# An antibody Fv against a UPF0102 protein

The starting design is an antibody Fv that sits against a helix and the neighbouring strands and loops of SAMN02990966_02691, a UPF0102 protein from Alphaproteobacteria. Nobody has measured binding here, and every structure and outcome comes from computational prediction.

Target: MTIQARQAAHRLGHVAELRAVWRLRLAGYSVLARRYKTKLGEIDIVVRRGGILAFVEVKARADFLSATEALGNRQFGRVARAASLYLARHPHYAAHSVRFDAVLVGGLWPRHLPDVWRPPE

Starting design: VH: QVQLVQSGAEVKKPGSSVKVSCKASGYTSDEVYFNWVRQAPGQGLEWMGRVLLLVGTTDYAEKFKKRVTITADKSTSTAYMELSSLRSEDTAVYYCARNEVFDPPLAYWGQGTLVTVSS VL: EIVLTQSPDFQSVTPKEKVTITCSANSAVQKVYWYQQKPDQSPKLWVHGTSTLASGVPSRFSGSGSGTDFTLTINSLEAEDAATYYCHHVSELPWTFGGGTKVEIK

Predicted starting complex, target first:
Amino acid sequence: MTIQARQAAHRLGHVAELRAVWRLRLAGYSVLARRYKTKLGEIDIVVRRGGILAFVEVKARADFLSATEALGNRQFGRVARAASLYLARHPHYAAHSVRFDAVLVGGLWPRHLPDVWRPPE
Amino acid sequence: QVQLVQSGAEVKKPGSSVKVSCKASGYTSDEVYFNWVRQAPGQGLEWMGRVLLLVGTTDYAEKFKKRVTITADKSTSTAYMELSSLRSEDTAVYYCARNEVFDPPLAYWGQGTLVTVSS
Amino acid sequence: EIVLTQSPDFQSVTPKEKVTITCSANSAVQKVYWYQQKPDQSPKLWVHGTSTLASGVPSRFSGSGSGTDFTLTINSLEAEDAATYYCHHVSELPWTFGGGTKVEIK
């Protein structure tokens, strides 16, 4: 992979994230964090609206539609572990209703899918 | 279901320390907090602090911060609370209580451990 | 630190009558949680998130409130409801409980 190809792929991922942020702000969400990194994983976007705190993954539409249940559980499982560390550092959100969402990019319109995954019991 | 089993009652002298254990059994996750809550005879519930099993980070109520140490062993799903410099007013039942990181009420409680501090 | 003040400290109530327990916070909280404790037993989660009854809790119980003022109600007291009830918040650290309300059958 050339330097130009790596830079183009990075810019495309950045554009996808910006479109997701835009979509969520239009729906009334406040963006609390972007690319939140922890030793246990990374969260693409953290948003809040009222009493809801959502941990959001930005996904290409084709990847989401072709993903197996097992792949989705692994991806969101890593997000949940990072979210646990986010809440440990932000205890004032403990009373919020927690949600795991996706934003699908790659079509004409970013699609926000609320509550696409729940931690196992 | 998850069950929390605590170590047995203890009688201690003033100035000593006590260490109470709390083991979770049944299906358990590591994305949980173990909380310690005490209750003096005839009194209410008093939150002392907690530990996140996942990574071992702790939070303490200011009243206990200098005397309490809360730890966890992830491999055995066991939490420990050590209270030092015991006084007679530390005589109480000490409960462990568990909440999920994403569901904050204290849904599971241990049976309690009576600690009696007397000379 | 958020202080939860319960009222009354104690009620002795004739069977089948209504019991009202209040929980007042010194600053706003998003939700309160209620616990029931009988003598020589551990507390039990009784009401989740202000108004949602925990599993197995009879429908004669209800919770309500918002901001700083919250209420637990027993609309027709039964003998098995004699216990101490505690409110609890998780809106900031430290987590605190109300002082408790002891309910007895008259």

Numbering is sequential along each chain. From CDR-H3, heavy-chain V101 and F102 lie against the target helix around S84 and L87. In CDR-H1, heavy-chain D30 and E31 form salt bridges with target R81, while in CDR-H2, heavy-chain L54 and V55 touch target L40 and L85. The light chain covers the stretch from target P91 to A95. Each variant is compared with the parent, meaning the best design so far.

## CDR-H3 and the edge of CDR-H1

The first mutation is heavy-chain F102T. The phenylalanine packs against target A80, A83, S84 and L87 on the helix, V98 and F100 on a strand, and P119 in a loop. In the prediction, the change seems to hurt badly. No reliable pose emerges, probably because threonine is too short and polar to fill this largely hydrophobic pocket.

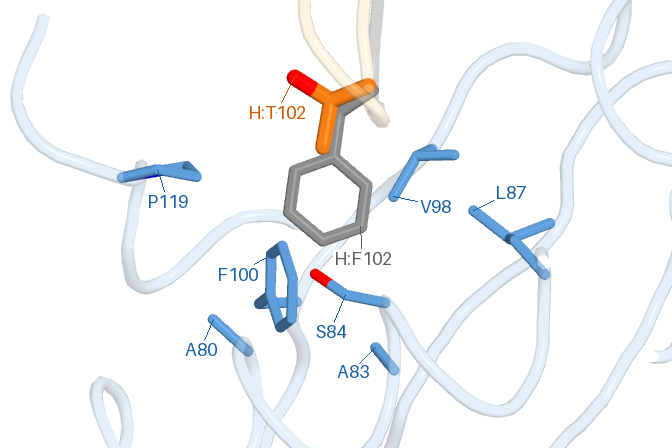
Heavy-chain F102T laid onto the parent's pose, with the old side chain gray, the new one orange, and target residues including A83, L87 and F100 blue. Only one of the repeated predictions is pictured each time, with dashes for its possible hydrogen bonds; only those that persist from model to model count as bonds in the text.

Heavy-chain F102L puts an aliphatic side chain in place of the ring that lies against target L87, V98 and F100. Under this variant, interaction with the target is predicted to be strongly disfavoured. The Fv has no dependable placement. Leucine is hydrophobic too, so the pocket apparently also needs the ring's size or flat shape.

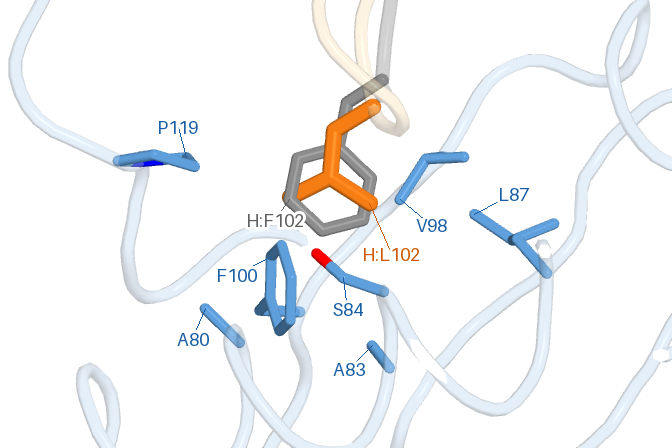
Heavy-chain F102L with target A80, A83, S84, L87, V98, F100 and P119.

Heavy-chain Y27H moves to CDR-H1, where the tyrosine rests on E121, the last residue of the target sequence. This variant is expected to bind about as tightly as the parent. Histidine makes no lasting target contact, while light-chain V90 picks up target A94. Chain ends are often mobile, so the tyrosine's contact may be worth little.

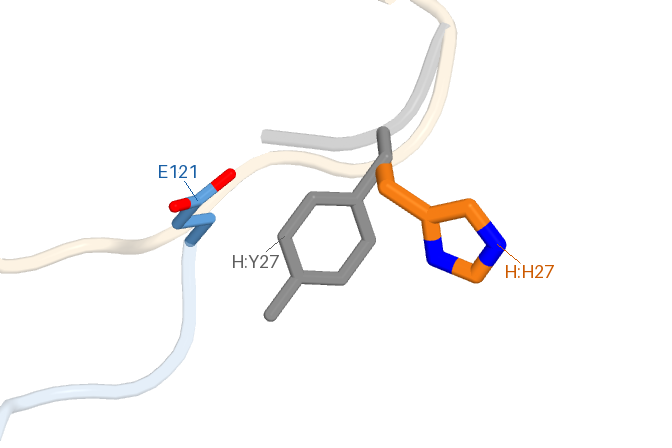
Heavy-chain Y27H beside target E121.

Heavy-chain F102N swaps the ring between the target's helix and strand for a small amide. The short version: much worse predicted binding. The complex has no well-defined arrangement, plausibly because asparagine leaves space unfilled and finds few hydrogen-bonding partners among nonpolar side chains.

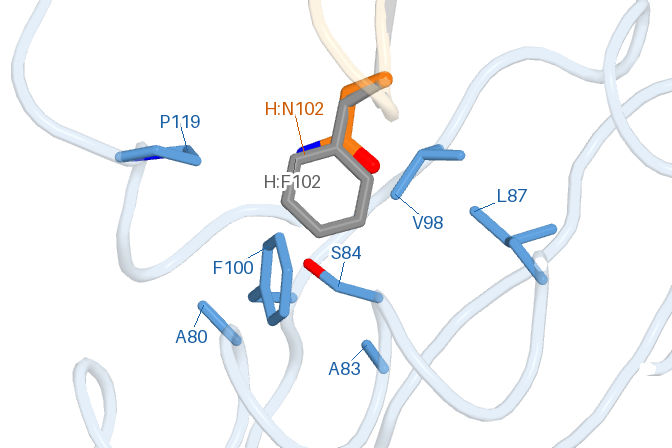
Heavy-chain F102N laid onto the parent's pose, among target A83, L87, V98 and F100.

With heavy-chain F102P, proline replaces the same phenylalanine, which reaches target F100 and P119. The modelled affinity falls steeply, and the binding position is uncertain. Proline's ring folds back onto its own backbone, so it presumably cannot reach into the pocket, and it may also distort the loop.

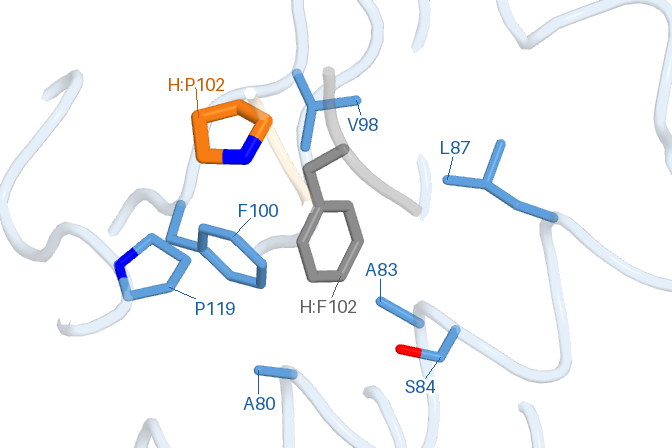
Heavy-chain F102P laid onto the parent's pose, near target L87, F100 and P119.

Heavy-chain Y27N replaces the tyrosine on target E121 with a shorter polar residue. The change seems to do nothing to predicted binding. Asparagine holds no consistent contact, and light-chain V90 again gains target A94. An aromatic ring appears to be dispensable here.

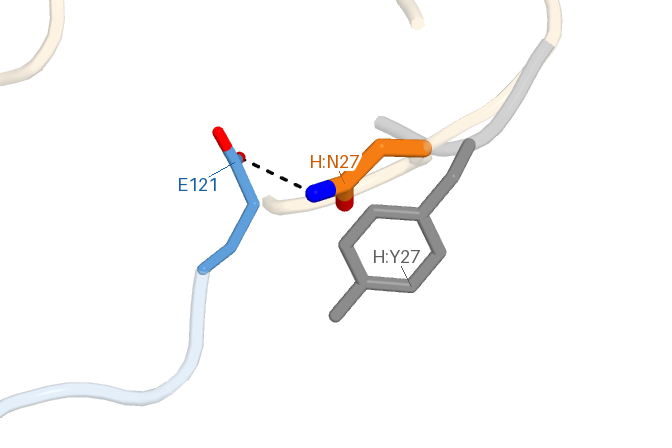
Heavy-chain Y27N beside target E121.

## CDR-L3 and the CDR-H3 pocket

Light-chain L93V shortens the CDR-L3 leucine that rests on target P91. Under this variant, the computed interaction is heavily disfavoured. Yet valine still touches target P91, and light-chain V90 adds target A94, so the contacts do not explain the loss. Branching closer to the backbone might alter the fit or the loop's shape, but that is conjecture.

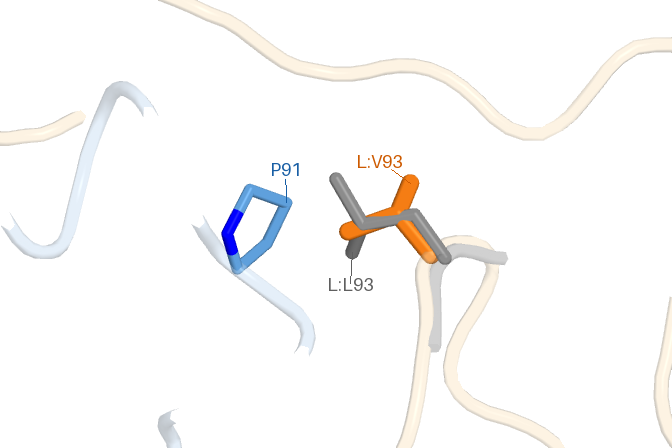
Light-chain L93V against target P91.

Heavy-chain F102S leaves only a small hydroxyl-bearing side chain where the ring meets target A83, L87 and F100. This variant is predicted to bind far less tightly than the parent. It finds no convincing pose, and as with threonine, lost nonpolar bulk is the likely cause.

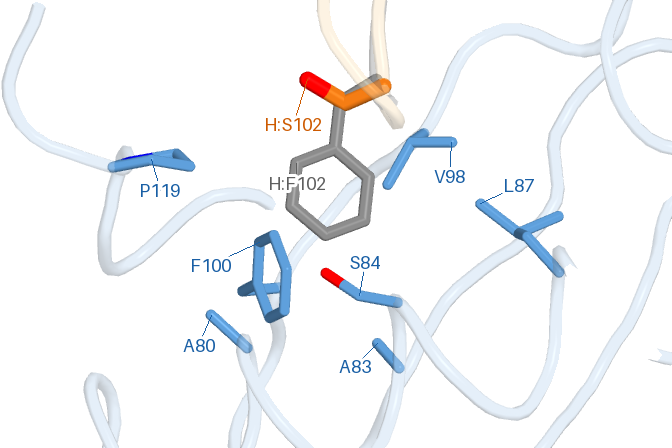
Heavy-chain F102S laid onto the parent's pose, facing target A83, L87, V98 and F100.

Heavy-chain F102H offers a smaller, polar aromatic ring in place of the one packed against target L87, V98 and F100. In short, the prediction is worse binding. The Fv adopts a different pose, with the histidine packing against target H112 and P114 and hydrogen-bonding to the backbone of the former. Aromatic character alone seems insufficient for the original pocket, which probably needs size, flatness and hydrophobicity together.

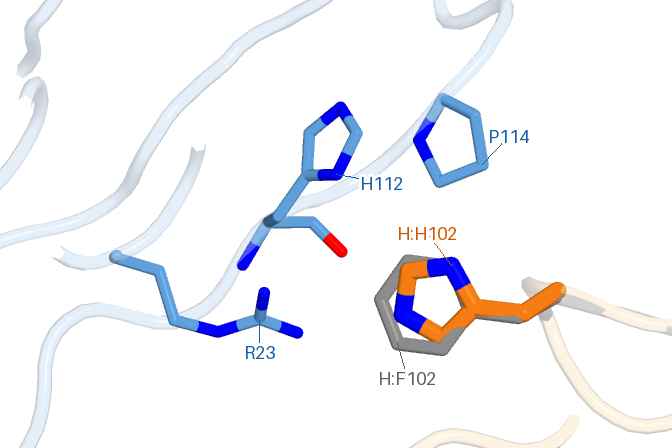
Heavy-chain F102H with target R23, H112 and P114, the parent laid onto the variant's pose.

## CDR-L1 and the target loop

Light-chain Q30L changes a CDR-L1 glutamine that touches target A95, in the loop following the helix. With this mutation, the predicted affinity rises. Leucine keeps target A95 and also packs against H96. A nonpolar side chain probably suits the alanine methyl and the histidine ring, and costs less to remove from water than an amide. This variant becomes the parent.

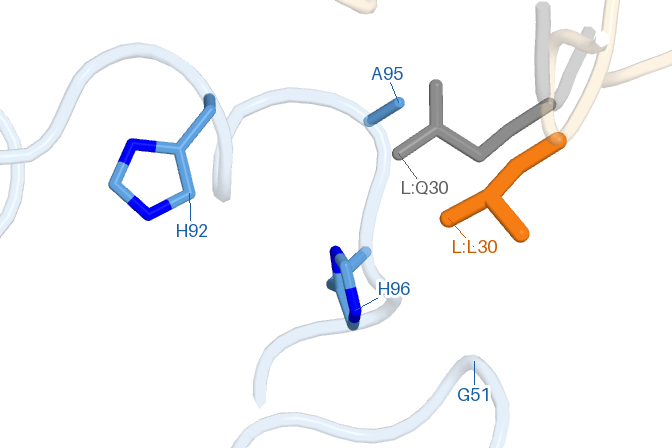
Light-chain Q30L with target G51, H92, A95 and H96.

## The heavy-chain loops along the helix

Heavy-chain E31Q removes the charge from a glutamate that both packs against target R81 and forms a salt bridge with it. In the model, the change seems to help. Glutamine gives up the salt bridge, keeps the packing and gains a hydrogen bond to target S84. With heavy-chain D30 already available to pair with the arginine, a second acid may be worth less than a neutral group that bonds to the helix. The parent now carries both light-chain Q30L and heavy-chain E31Q.

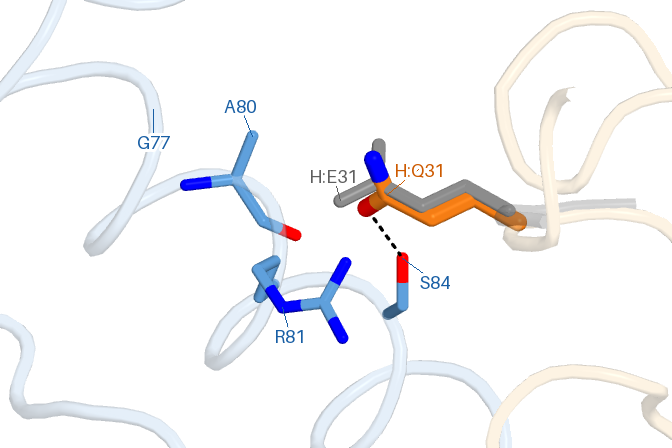
Heavy-chain E31Q with target G77, A80, R81 and S84.

Heavy-chain Y27R introduces a positive charge where, in this parent, the tyrosine only grazes target P120. Under this variant, the interaction is expected to be essentially unaffected. Arginine just brushes target E121. The opposite charges form no salt bridge, perhaps because both are exposed and mobile.

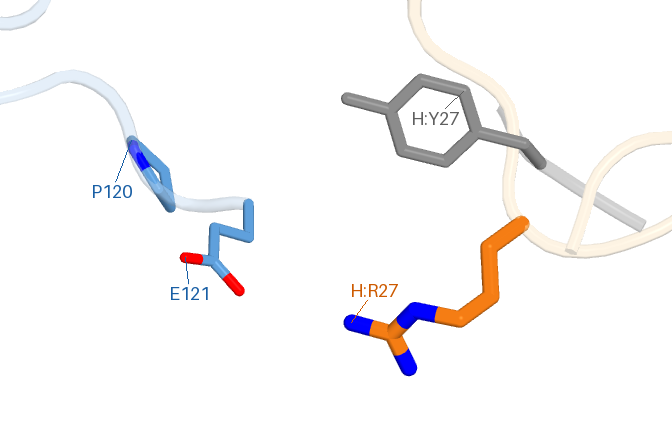
Heavy-chain Y27R near target P120 and E121.

Heavy-chain F102N comes up again in the current parent, where the phenylalanine still fills the pocket lined by target L87, V98 and F100. The variant is computed to bind much less tightly than the parent. Once more there is no trustworthy pose, suggesting that the gains elsewhere cannot make up for losing this anchor.

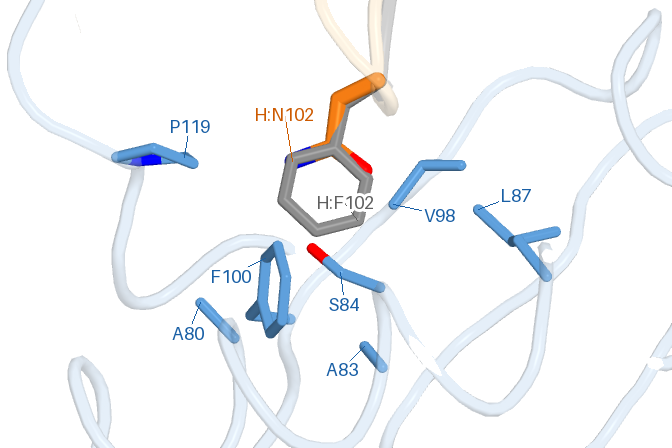
Heavy-chain F102N laid onto the current parent's pose, among target A83, L87, V98 and F100.

Heavy-chain Y27W enlarges the ring that skims target P120. The short version: likely no change in predicted binding. Tryptophan does pack against target E121, but making or losing that contact has mattered little in any variant at this position.

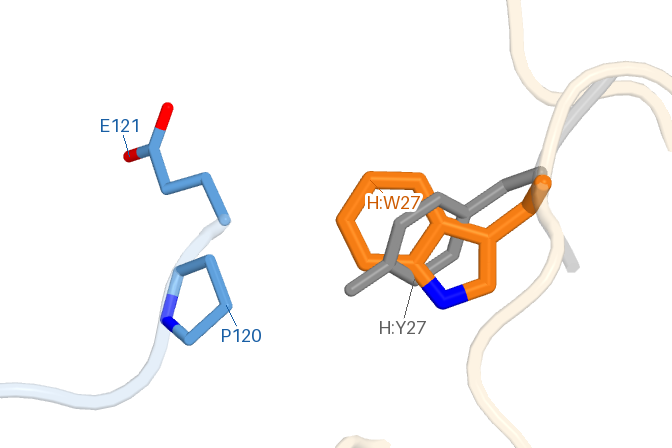
Heavy-chain Y27W near target P120 and E121.

Heavy-chain Y33F removes the hydroxyl from a CDR-H1 tyrosine that lightly touches target A88. The modelled affinity holds steady. Phenylalanine packs against that alanine, and heavy-chain P104 gains target A94. The hydroxyl seems unimportant, and the extra packing is presumably too modest to matter.

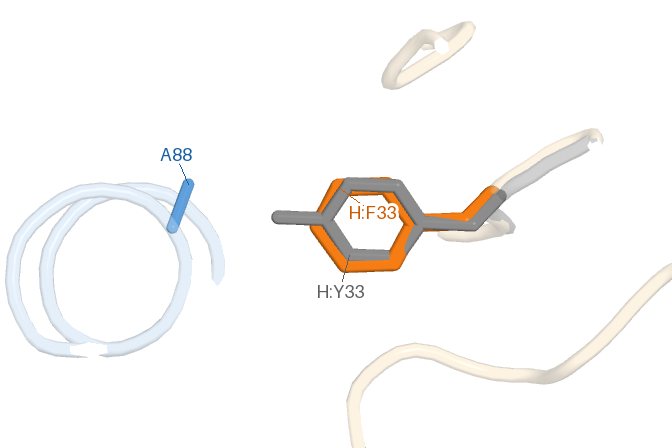
Heavy-chain Y33F beside target A88.

## CDR-L3 and CDR-H2

Light-chain V90F puts a large ring in place of the CDR-L3 valine that sits on target A94 and A95. The change seems to make no real difference to computed binding. Phenylalanine only skims target P91, A94 and A95, while heavy-chain P104 gains target A94 and light-chain W95 gains target P91 and A94. The packing appears to be redistributed among neighbours without a net gain.

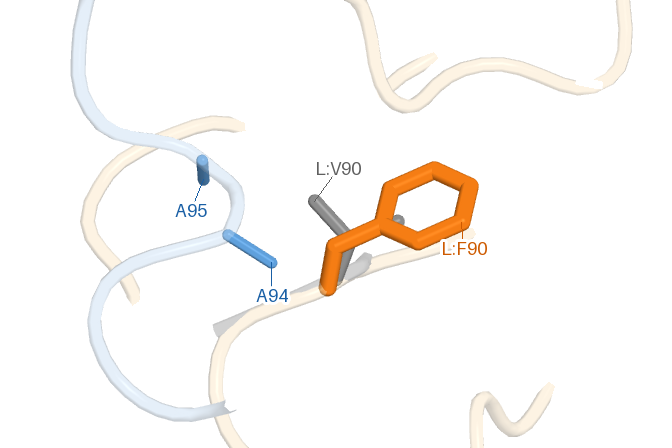
Light-chain V90F with target A94 and A95.

Heavy-chain L52M exchanges a CDR-H2 leucine, in marginal contact with target S84, L85 and A88, for a more flexible side chain. Under this variant, the predicted interaction is about the same. Methionine settles against target S84, perhaps just trading several glancing contacts for a closer one.

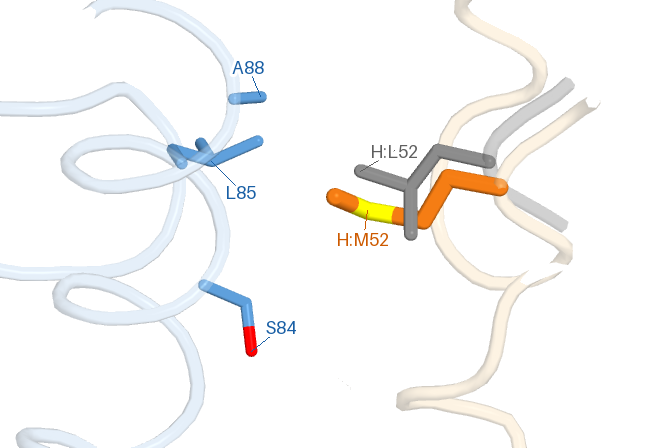
Heavy-chain L52M with target S84, L85 and A88.

## The design and the target's preferences

The best design carries light-chain Q30L and heavy-chain E31Q. It is predicted to bind far better than the start, with a confidently modelled interface.

Final design: VH: QVQLVQSGAEVKKPGSSVKVSCKASGYTSDQVYFNWVRQAPGQGLEWMGRVLLLVGTTDYAEKFKKRVTITADKSTSTAYMELSSLRSEDTAVYYCARNEVFDPPLAYWGQGTLVTVSS VL: EIVLTQSPDFQSVTPKEKVTITCSANSAVLKVYWYQQKPDQSPKLWVHGTSTLASGVPSRFSGSGSGTDFTLTINSLEAEDAATYYCHHVSELPWTFGGGTKVEIK

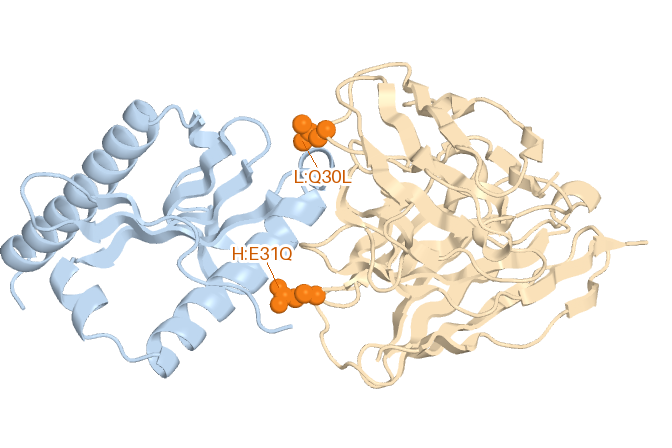
The whole final complex, with the target pale blue, the binder pale orange, and side chains that differ from the start as orange spheres.

Above all, the predictions favour phenylalanine at heavy-chain 102, filling the pocket between the target's helix and strand. Around it they favour leucine at light-chain 93 against target P91, leucine at light-chain 30 over target A95 and H96, and a neutral amide at heavy-chain 31 that packs on target R81 and hydrogen-bonds to S84.

Other contacts persist, though no variant tests them. Heavy-chain D30 pairs with target R81, heavy-chain L54, V55 and V101 supply nonpolar packing, and light-chain K31 bonds to the backbone of target A95 and, in the final design, to S97. Heavy-chain K74, in the framework, remains close to the like charge of target R81.

Heavy-chain 27, 33 and 52 and light-chain 90 tolerate the substitutions tried without predicted benefit, so there seems little to gain from reaching for the target's C-terminus or merely adding peripheral contacts. What the predictions argue against is shortening light-chain L93 to valine, or putting a smaller, more polar or non-aromatic side chain in place of heavy-chain F102.